# Substitutions in a minibinder against an Ignavibacterium carboxymuconolactone decarboxylase-like protein

The target was a carboxymuconolactone decarboxylase-like domain-containing protein from Ignavibacterium, possibly just one domain of it. Its site was a mostly helical surface mixing leucines and tyrosines with small polar residues and several lysines.

Target sequence: MSLIKKNNSYYMTSIEILALITASAASGKIKYFDSLVKLSLQKRISKKKIYEALLQNYLFCGFPSALYYLKRFHHLSKYKPESYKLNLTGLKDKGIKTSKFIYGEKLPKLVSNVKKFSPELAEWLITEGYGKVISRKHLSMKEREACIISVLSVQMFEDQLVSHLYGGIRIGLSVKQISSLISNLTLINCNYQKNFGLKVLDKIVQKKNLIF

Starting 70-residue binder: DPFSELYAGLSEEEKADVIIHRLAARLEADEGLSPEQRARRRALLERTIEAAKAGSPAFDSLVEEFYESR

The two are predicted to dock like this:
């Protein structure tokens, strides 16, 4: 076997491993999830970052999936989370600030479009999604968007993926970085979803005429 | 071994594709390169891609050279 096969995972960055952990959880790839968590611990990736990445997954996968994989992470890593007390003060202001940082001028249209079919989710995206969860510390915005893009590629939600591809590029993920993150889905046996994600990325690049 | 498990089910073509996407991302992200350094590394990436298409045993050494050359 070649030298590169022996050392291939050596060249993966923490952001790539974090994104694969969350994608493996979102796709139900339990064996790959366990292997990626073990790899992240061997590479001394922050347990708090892995926790945050799995915590935000409930926004995309729901409570049952998030509870299952957080419990599994706890077992594999012995990570002991900090105590938490819910503070509802200022969630709307935090949510507007965080979502505006990601989406800029597109935020009002995005919110108004959701409001047409779900006024509750239009509010909860801001307060719950961006105010309570995505604004949390310990993961950078690039790390959060890398995880979200990988999860949405696996779930094959095109419209939501388009929004987060836009947001990810706007906050500084390059098209080549995103292409690599989506290409990594091959490593967890998600080739169909990889092809889907790359096709959506290509549409955005062509439509926006992004110059890199 | 978690490293082996990530790659155990992939064809050589699939492994090469994942690696090439990663190299392209690393080259794009390296802001410290002079135009001449960037041109050299892009040429190395192109040679690596051609080695993958050809099924050449040089692929592994070209990937290592890419990481070692920065």
């Amino acid at each position: 076997m070649s030298l590169i096969k022996k050392n291939n995972s050596y060249y993966m960055t923490s952001i790539e491993i974090l994104a694969l952990i969350t994608a493996s959880a979102a796709s139900g790839k339990i064996k790959y999830f366990d292997s990626l968590v073990k790899l992240s611990l061997q590479k001394r990736i922050s347990k708090k970052k892995i926790y945050e990445a799995l915590l935000q997954n409930y926004l995309f996968c729901g409570f049952p999936s998030a509870l299952y994989y957080l419990k599994r992470f706890h077992h594999l890593s012995k990570y002991k989370p900090e105590s938490y007390k819910l503070n509802l003060t200022g969630l709307k202001d935090k949510g507007i600030k965080t979502s505006k940082f990601i989406y800029g001028e597109k935020l009002p249209k995005l919110v108004s479009n959701v409001k047409k079919f779900s006024p509750e989710l239009a509010e909860w995206l801001i307060t719950e999604g961006y105010g309570k969860v995505i604004s949390r510390k310990h993961l950078s915005m690039k790390e959060r968007e890398a995880c979200i893009i990988s999860v949405l590629s696996v779930q094959m939600f095109e419209d939501q993926l388009v929004s987060h591809l836009y947001g990810g590029i706007r906050i500084g993920l390059s098209v080549k970085q995103i292409s690599s993150l989506i290409s990594n889905l091959t490593l967890i046996n998600c080739n169909y979803q990889k092809n889907f994600g790359l096709k959506v990325l290509d549409k955005i690049v062509q439509k926006k005429n992004l110059i890199f | 071994d978690p490293f082996s498990e990530l790659y155990a089910g992939l064809s050589e073509e699939e492994k090469a594709d994942v690696i090439i996407h990663r190299l392209a991302a690393r080259l794009e992200a390296d802001e410290g390169l002079s135009p001449e350094q960037r041109a050299r590394r892009r040429a190395l990436l192109e040679r690596t891609i051609e080695a993958a298409k050809a099924g050449s045993p040089a692929f592994d050494s070209l990937v290592e050279e890419f990481y070692e050359s920065r």

Nothing was tested at the bench, so all structures and outcomes here are computed predictions.

At the start, binder helix 1 laid P2, F3 and L6 against the region around target S35, L36 and L39. Helix 2 ran along the target from S174 to N191, with binder V18 against target T186 and L187, and binder R22 salt-bridged to target E16. Binder Y67, in helix 4, leaned on target Y11.

## E68R

With E68R in helix 4, the variant ranked about level with the start, which remained the current lead. Neither side chain made lasting contact with the target, probably explaining why the charge reversal mattered so little.

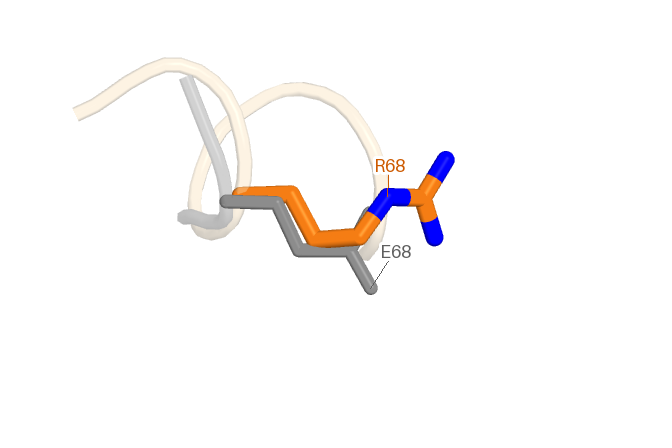
E68R, with the old side chain gray and the new one orange; target residues, blue in close-ups, were too distant to draw. In every panel, a dashed line is a polar contact in that particular model; the description keeps to bonds found in a majority of the models.

## A25M + R26A + D60E

A25M + R26A + D60E gave a large predicted loss, and the binder could not be placed reliably. In helix 2, A25 had nestled against target K176 and Q177, while R26 hydrogen-bonded to the target Y11 backbone. Crowding by methionine or loss of that bond could have been responsible, but neither was isolated.

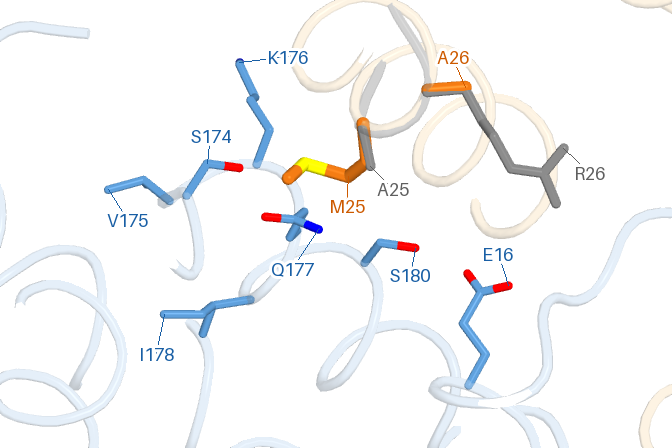
A25M and R26A overlaid on the earlier pose, with target E16, K176 and Q177.

## D60I

D60I ranked lower and was dropped. The helix 4 aspartate had only grazed target S2, L3 and I4, whereas isoleucine rested against target L3. That new hydrophobic contact looked reasonable, so the contacts did not explain the loss.

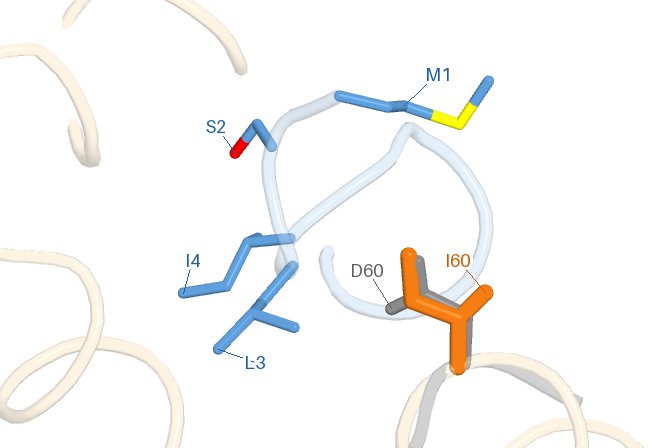
D60I beside target M1, S2, L3 and I4.

## P2T + Y7K + D60S

P2T + Y7K + D60S was predicted to be severely damaging and left no dependable binding mode. Binder P2 had met target S35, K38 and L39, and binder Y7 had lain against target N8 and L187. Replacing an aromatic ring with a charge beside leucine was a plausible cause, though the other substitutions may have contributed.

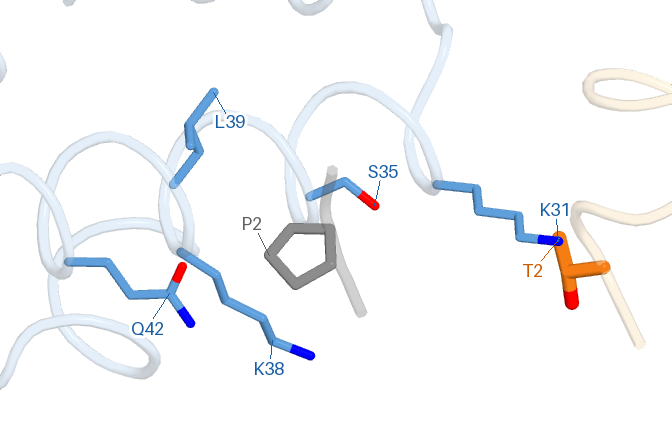
P2T overlaid on the earlier pose, with target S35, K38 and L39.

## A24Q

A24Q ranked higher and became the current lead. Like alanine, the helix 2 glutamine only brushed target K176, so there was no clear local explanation. Elsewhere, binder F3 gained a backbone hydrogen bond to target S9 and contact with target Y10, while binder E28 lost its packing against target S174.

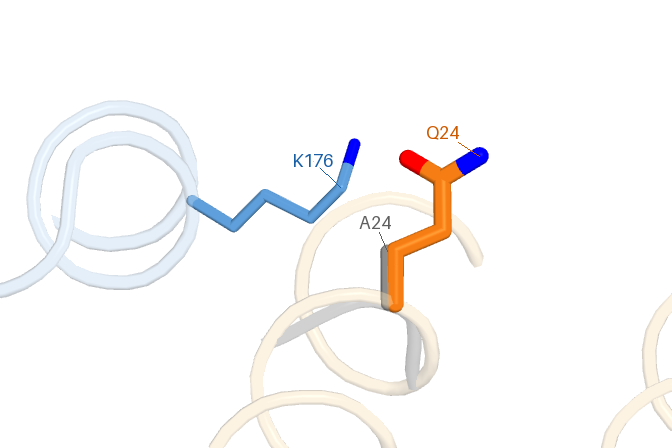
A24Q beside target K176.

## E5N + H21Y + R22H

Adding E5N + H21Y + R22H was predicted to be very harmful, leaving the binder's position uncertain. Binder E5 had hydrogen-bonded to target S35, and binder H21 had covered target S179, S180 and S183. Binder R22 had linked target E16, N184 and the N8 backbone. A rigid, mostly neutral histidine may have fitted that polar spot poorly, although its effect could not be separated from the others.

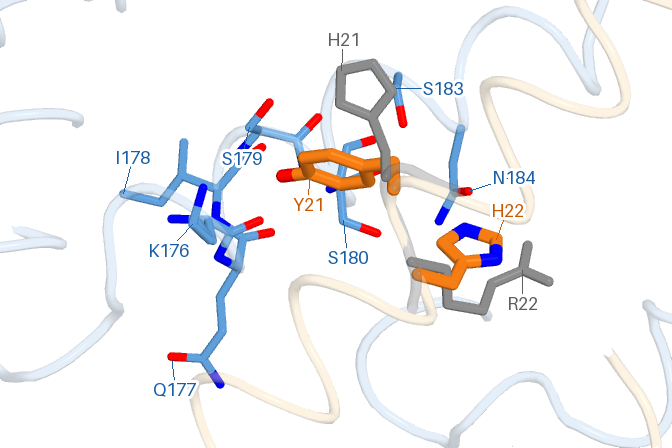
R22H and H21Y overlaid on the earlier pose, with target S179, S180, S183 and N184.

## F3E + S4E + Q24E

F3E + S4E + Q24E brought a predicted gain, and all three were carried forward. Binder E3 kept phenylalanine's contact with target L39, formed a salt bridge to target K43 and hydrogen-bonded to the target M12 backbone. Binder E4 reached target K5, and binder E24 turned a glancing contact with target K176 into a salt bridge.

Each new acid thus met a lysine. Charge complementarity probably outweighed the packing lost by binder P2 and Y7, though no single substitution could be credited.

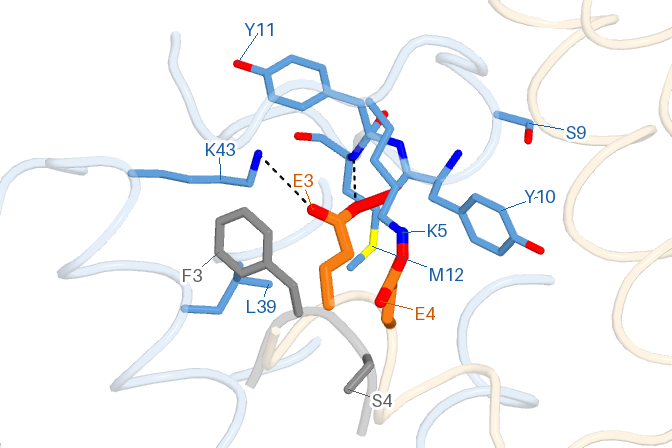
F3E and S4E with target K5, M12, L39 and K43.

## A25M

On its own, A25M ranked far lower than the current lead, with no trustworthy placement. Alanine had sat against target K176, and the helices probably approached too closely there for methionine. This also made A25M a likely contributor to the earlier loss with R26A and D60E.

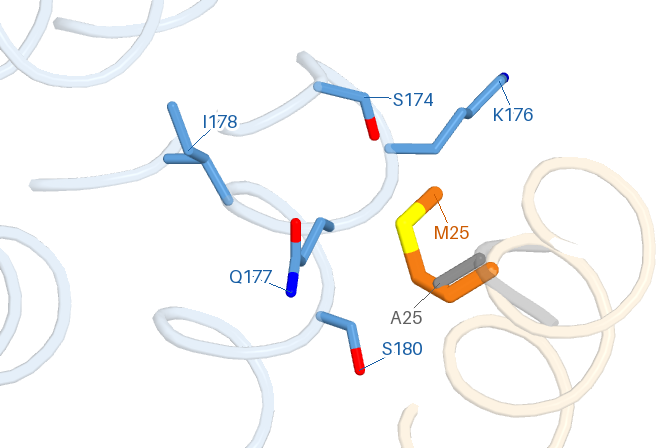
A25M overlaid on the earlier pose, with target K176, Q177 and S180.

## P2I + H21Y + R22N

P2I + H21Y + R22N was predicted to be tolerated, but was not kept. In a shifted pose, binder I2 met target S35, K38 and L39, tyrosine covered the same serines as histidine, and binder N22 hydrogen-bonded to target S180 as well as N184. Binder D17 lost its salt bridge to target K194, perhaps offsetting the new contacts. Since tyrosine fitted here, E5N or R22H became likelier causes of the earlier loss involving H21Y.

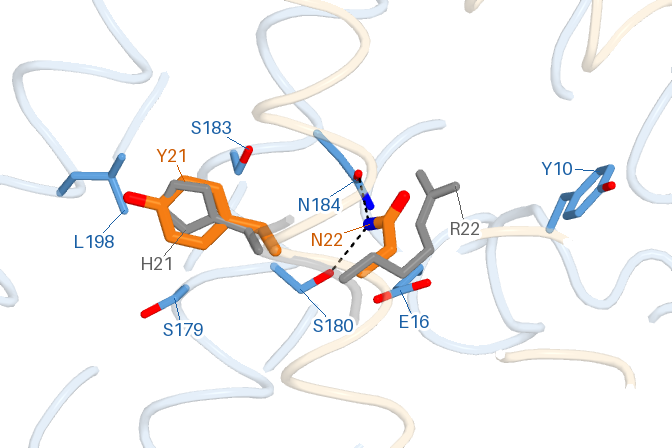
R22N and H21Y with target S179, S180, S183 and N184.

## L6E + R26K + Y67L

A large predicted loss followed L6E + R26K + Y67L, and no convincing complex emerged. Binder L6 had sat against target L36 and L187, where burying a carboxylate would probably be costly. Lysine might also have failed to reproduce the bonds from binder R26 to target E16 and the Y11 backbone. Binder Y67 had no persistent contact in the current lead.

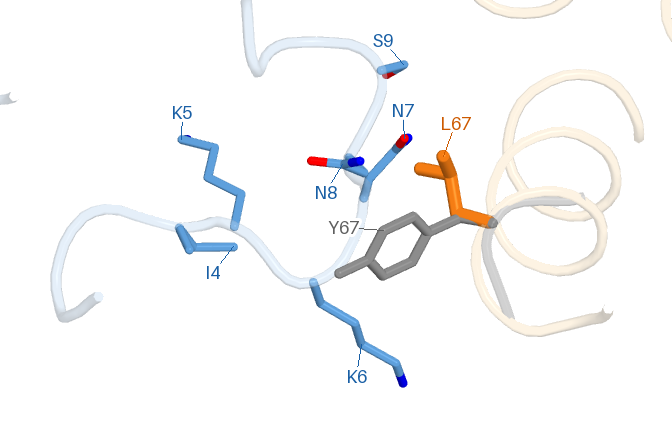
Y67L overlaid on the earlier pose, with target I4 through S9.

## L6M + I19M + H21L

L6M + I19M + H21L ranked far lower and could not be reliably positioned. Leucine at binder position 21 would have offered no polar group to target S179, S180 and S183, and methionine may have fitted the target leucines less neatly than binder L6. Binder I19 had lacked a stable contact. The cause remained unresolved.

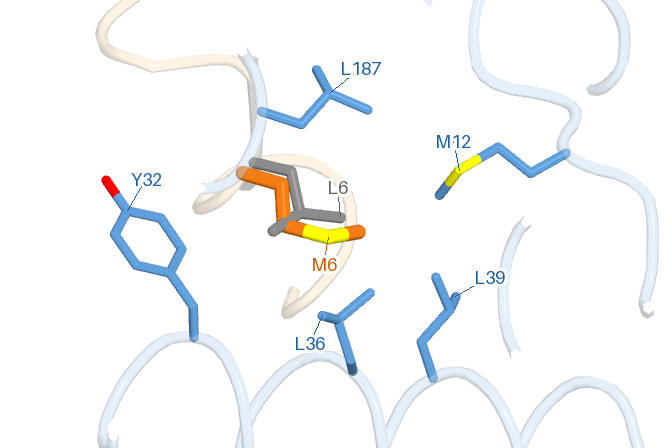
L6M with target Y32, L36, L39 and L187.

## E4D + E28K + D60R

E4D + E28K + D60R was predicted to be highly damaging, with no settled binding mode. Binder E28 had hydrogen-bonded to target S174 and lain against target K176, so lysine plausibly introduced repulsion. Shortening binder E4 beside target K5 could also have mattered, while binder D60 had held no regular contact.

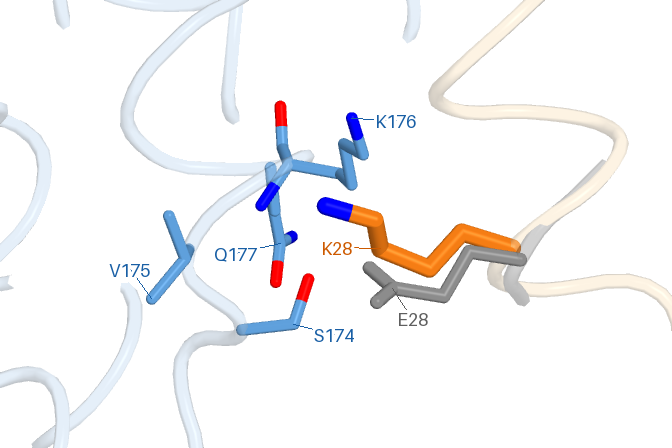
E28K overlaid on the earlier pose, with target S174 and K176.

## P2I + E14Q + E28D

P2I + E14Q + E28D was predicted to be advantageous and became the current lead. Proline had touched target L39 and Q42, whereas isoleucine spanned target S35, K38 and L39, and binder L6 traded target L36 for Y32. Binder Q14 stayed against target T186 but lost the hydrogen bond to target N191. Binder D28 preserved glutamate's contacts.

Better helix 1 packing may have helped, but P2I had also appeared in a neutral variant and could not take the credit alone.

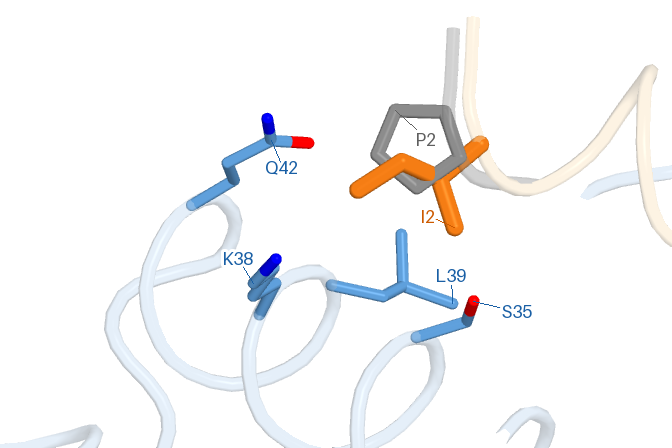
P2I with target S35, K38, L39 and Q42.

## H21Y + R22N + A29G

H21Y + R22N + A29G was predicted to be harmless, leaving the current lead unchanged. Tyrosine additionally reached target L198. Asparagine kept the bond to target N184 and exchanged arginine's bonds to the target S9 and Y10 backbone for one to target S180. The salt bridge between binder D17 and target K194 disappeared again, so gains and losses may have cancelled. Binder position 29 made no lasting contact either way.

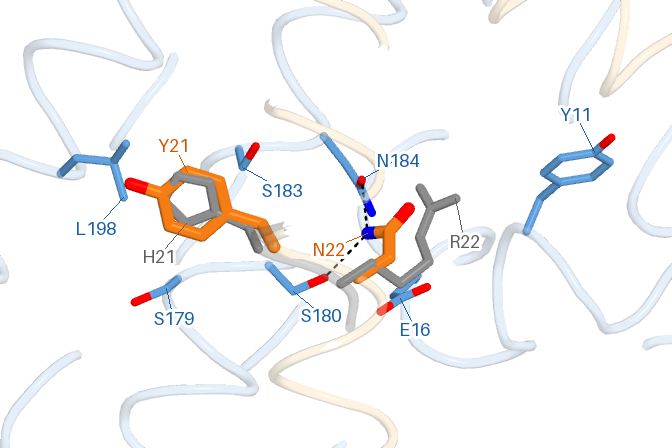
R22N and H21Y with target S180, S183, N184 and L198.

## D1F + V18S + R22W

D1F + V18S + R22W produced a steep predicted loss and no credible placement. Serine would have removed the hydrophobic surface that binder V18 presented to target T186 and L187, and bulky tryptophan was unlikely to reproduce the hydrogen bonds of binder R22. Either could have hurt, whereas binder D1 had only skimmed target Y11.

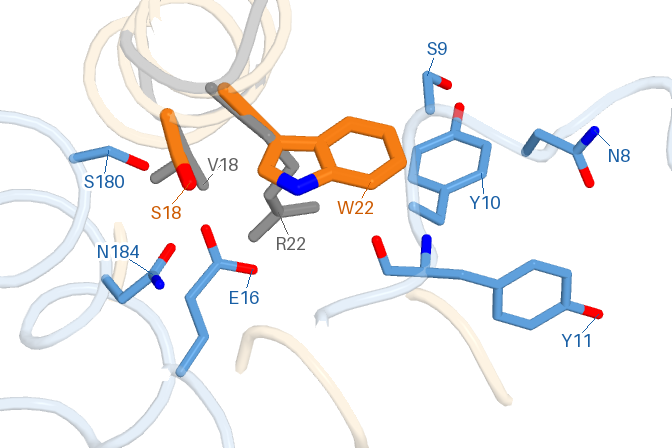
R22W and V18S overlaid on the earlier pose, with target S9, Y10, E16 and N184.

## E3R + H21A + E24I

The E3R + H21A + E24I variant ranked far lower, and its orientation was unresolved. It removed the acids paired with target K43 and K176, making one of them positive, and took away the ring over target S179 and S183. The result was consistent with those salt bridges mattering, without isolating them.

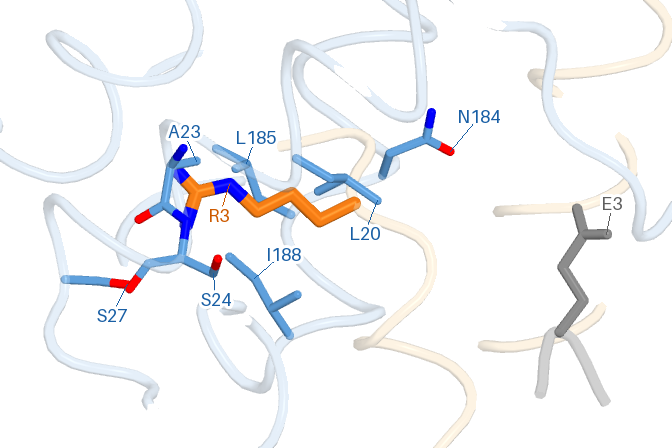
E3R overlaid on the earlier pose, with target L20, S24, N184 and I188.

## The best design and what the predictions favored

The best design carried P2I + F3E + S4E + E14Q + A24E + E28D. It ranked far higher than the start and had a confidently predicted interface.

Final sequence: DIEEELYAGLSEEQKADVIIHRLEARLDADEGLSPEQRARRRALLERTIEAAKAGSPAFDSLVEEFYESR

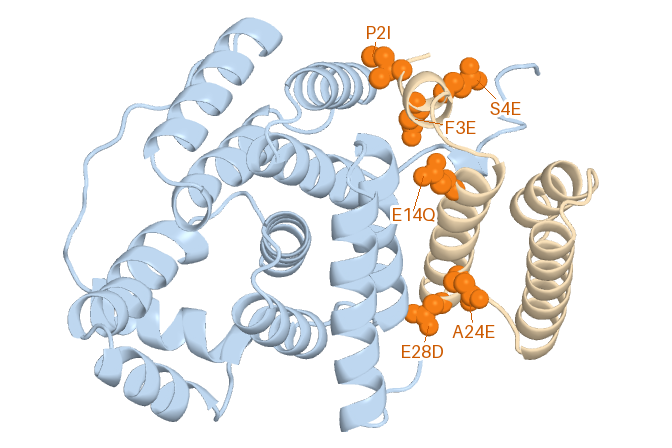
The whole final complex, with the target pale blue, the binder pale orange and side chains differing from the start as orange spheres.

The predictions favored acidic binder residues facing the target's lysines: E3 at K43, D17 at K194, and E24 and D28 around K176. Alongside these, they favored hydrophobic or aromatic binder side chains, with I2 on target L39, L6 on target Y32, and Y7 and V18 on target L187.

In binder helix 2, the preferred pattern was a polar ring at position 21 and a hydrogen-bond donor reaching target N184 at position 22, either histidine with arginine or tyrosine with asparagine. Position 25 did best kept small, and binder R26 supplied a partner for target E16.

The clearest things to avoid were methionine at binder position 25 and, less severely, isoleucine at 60, since each was tried alone. Positive charge at 3 or 28, charged or small polar residues at 6, 7 or 18, and rings at 22 also looked unfavorable, but those warnings came only from combined substitutions.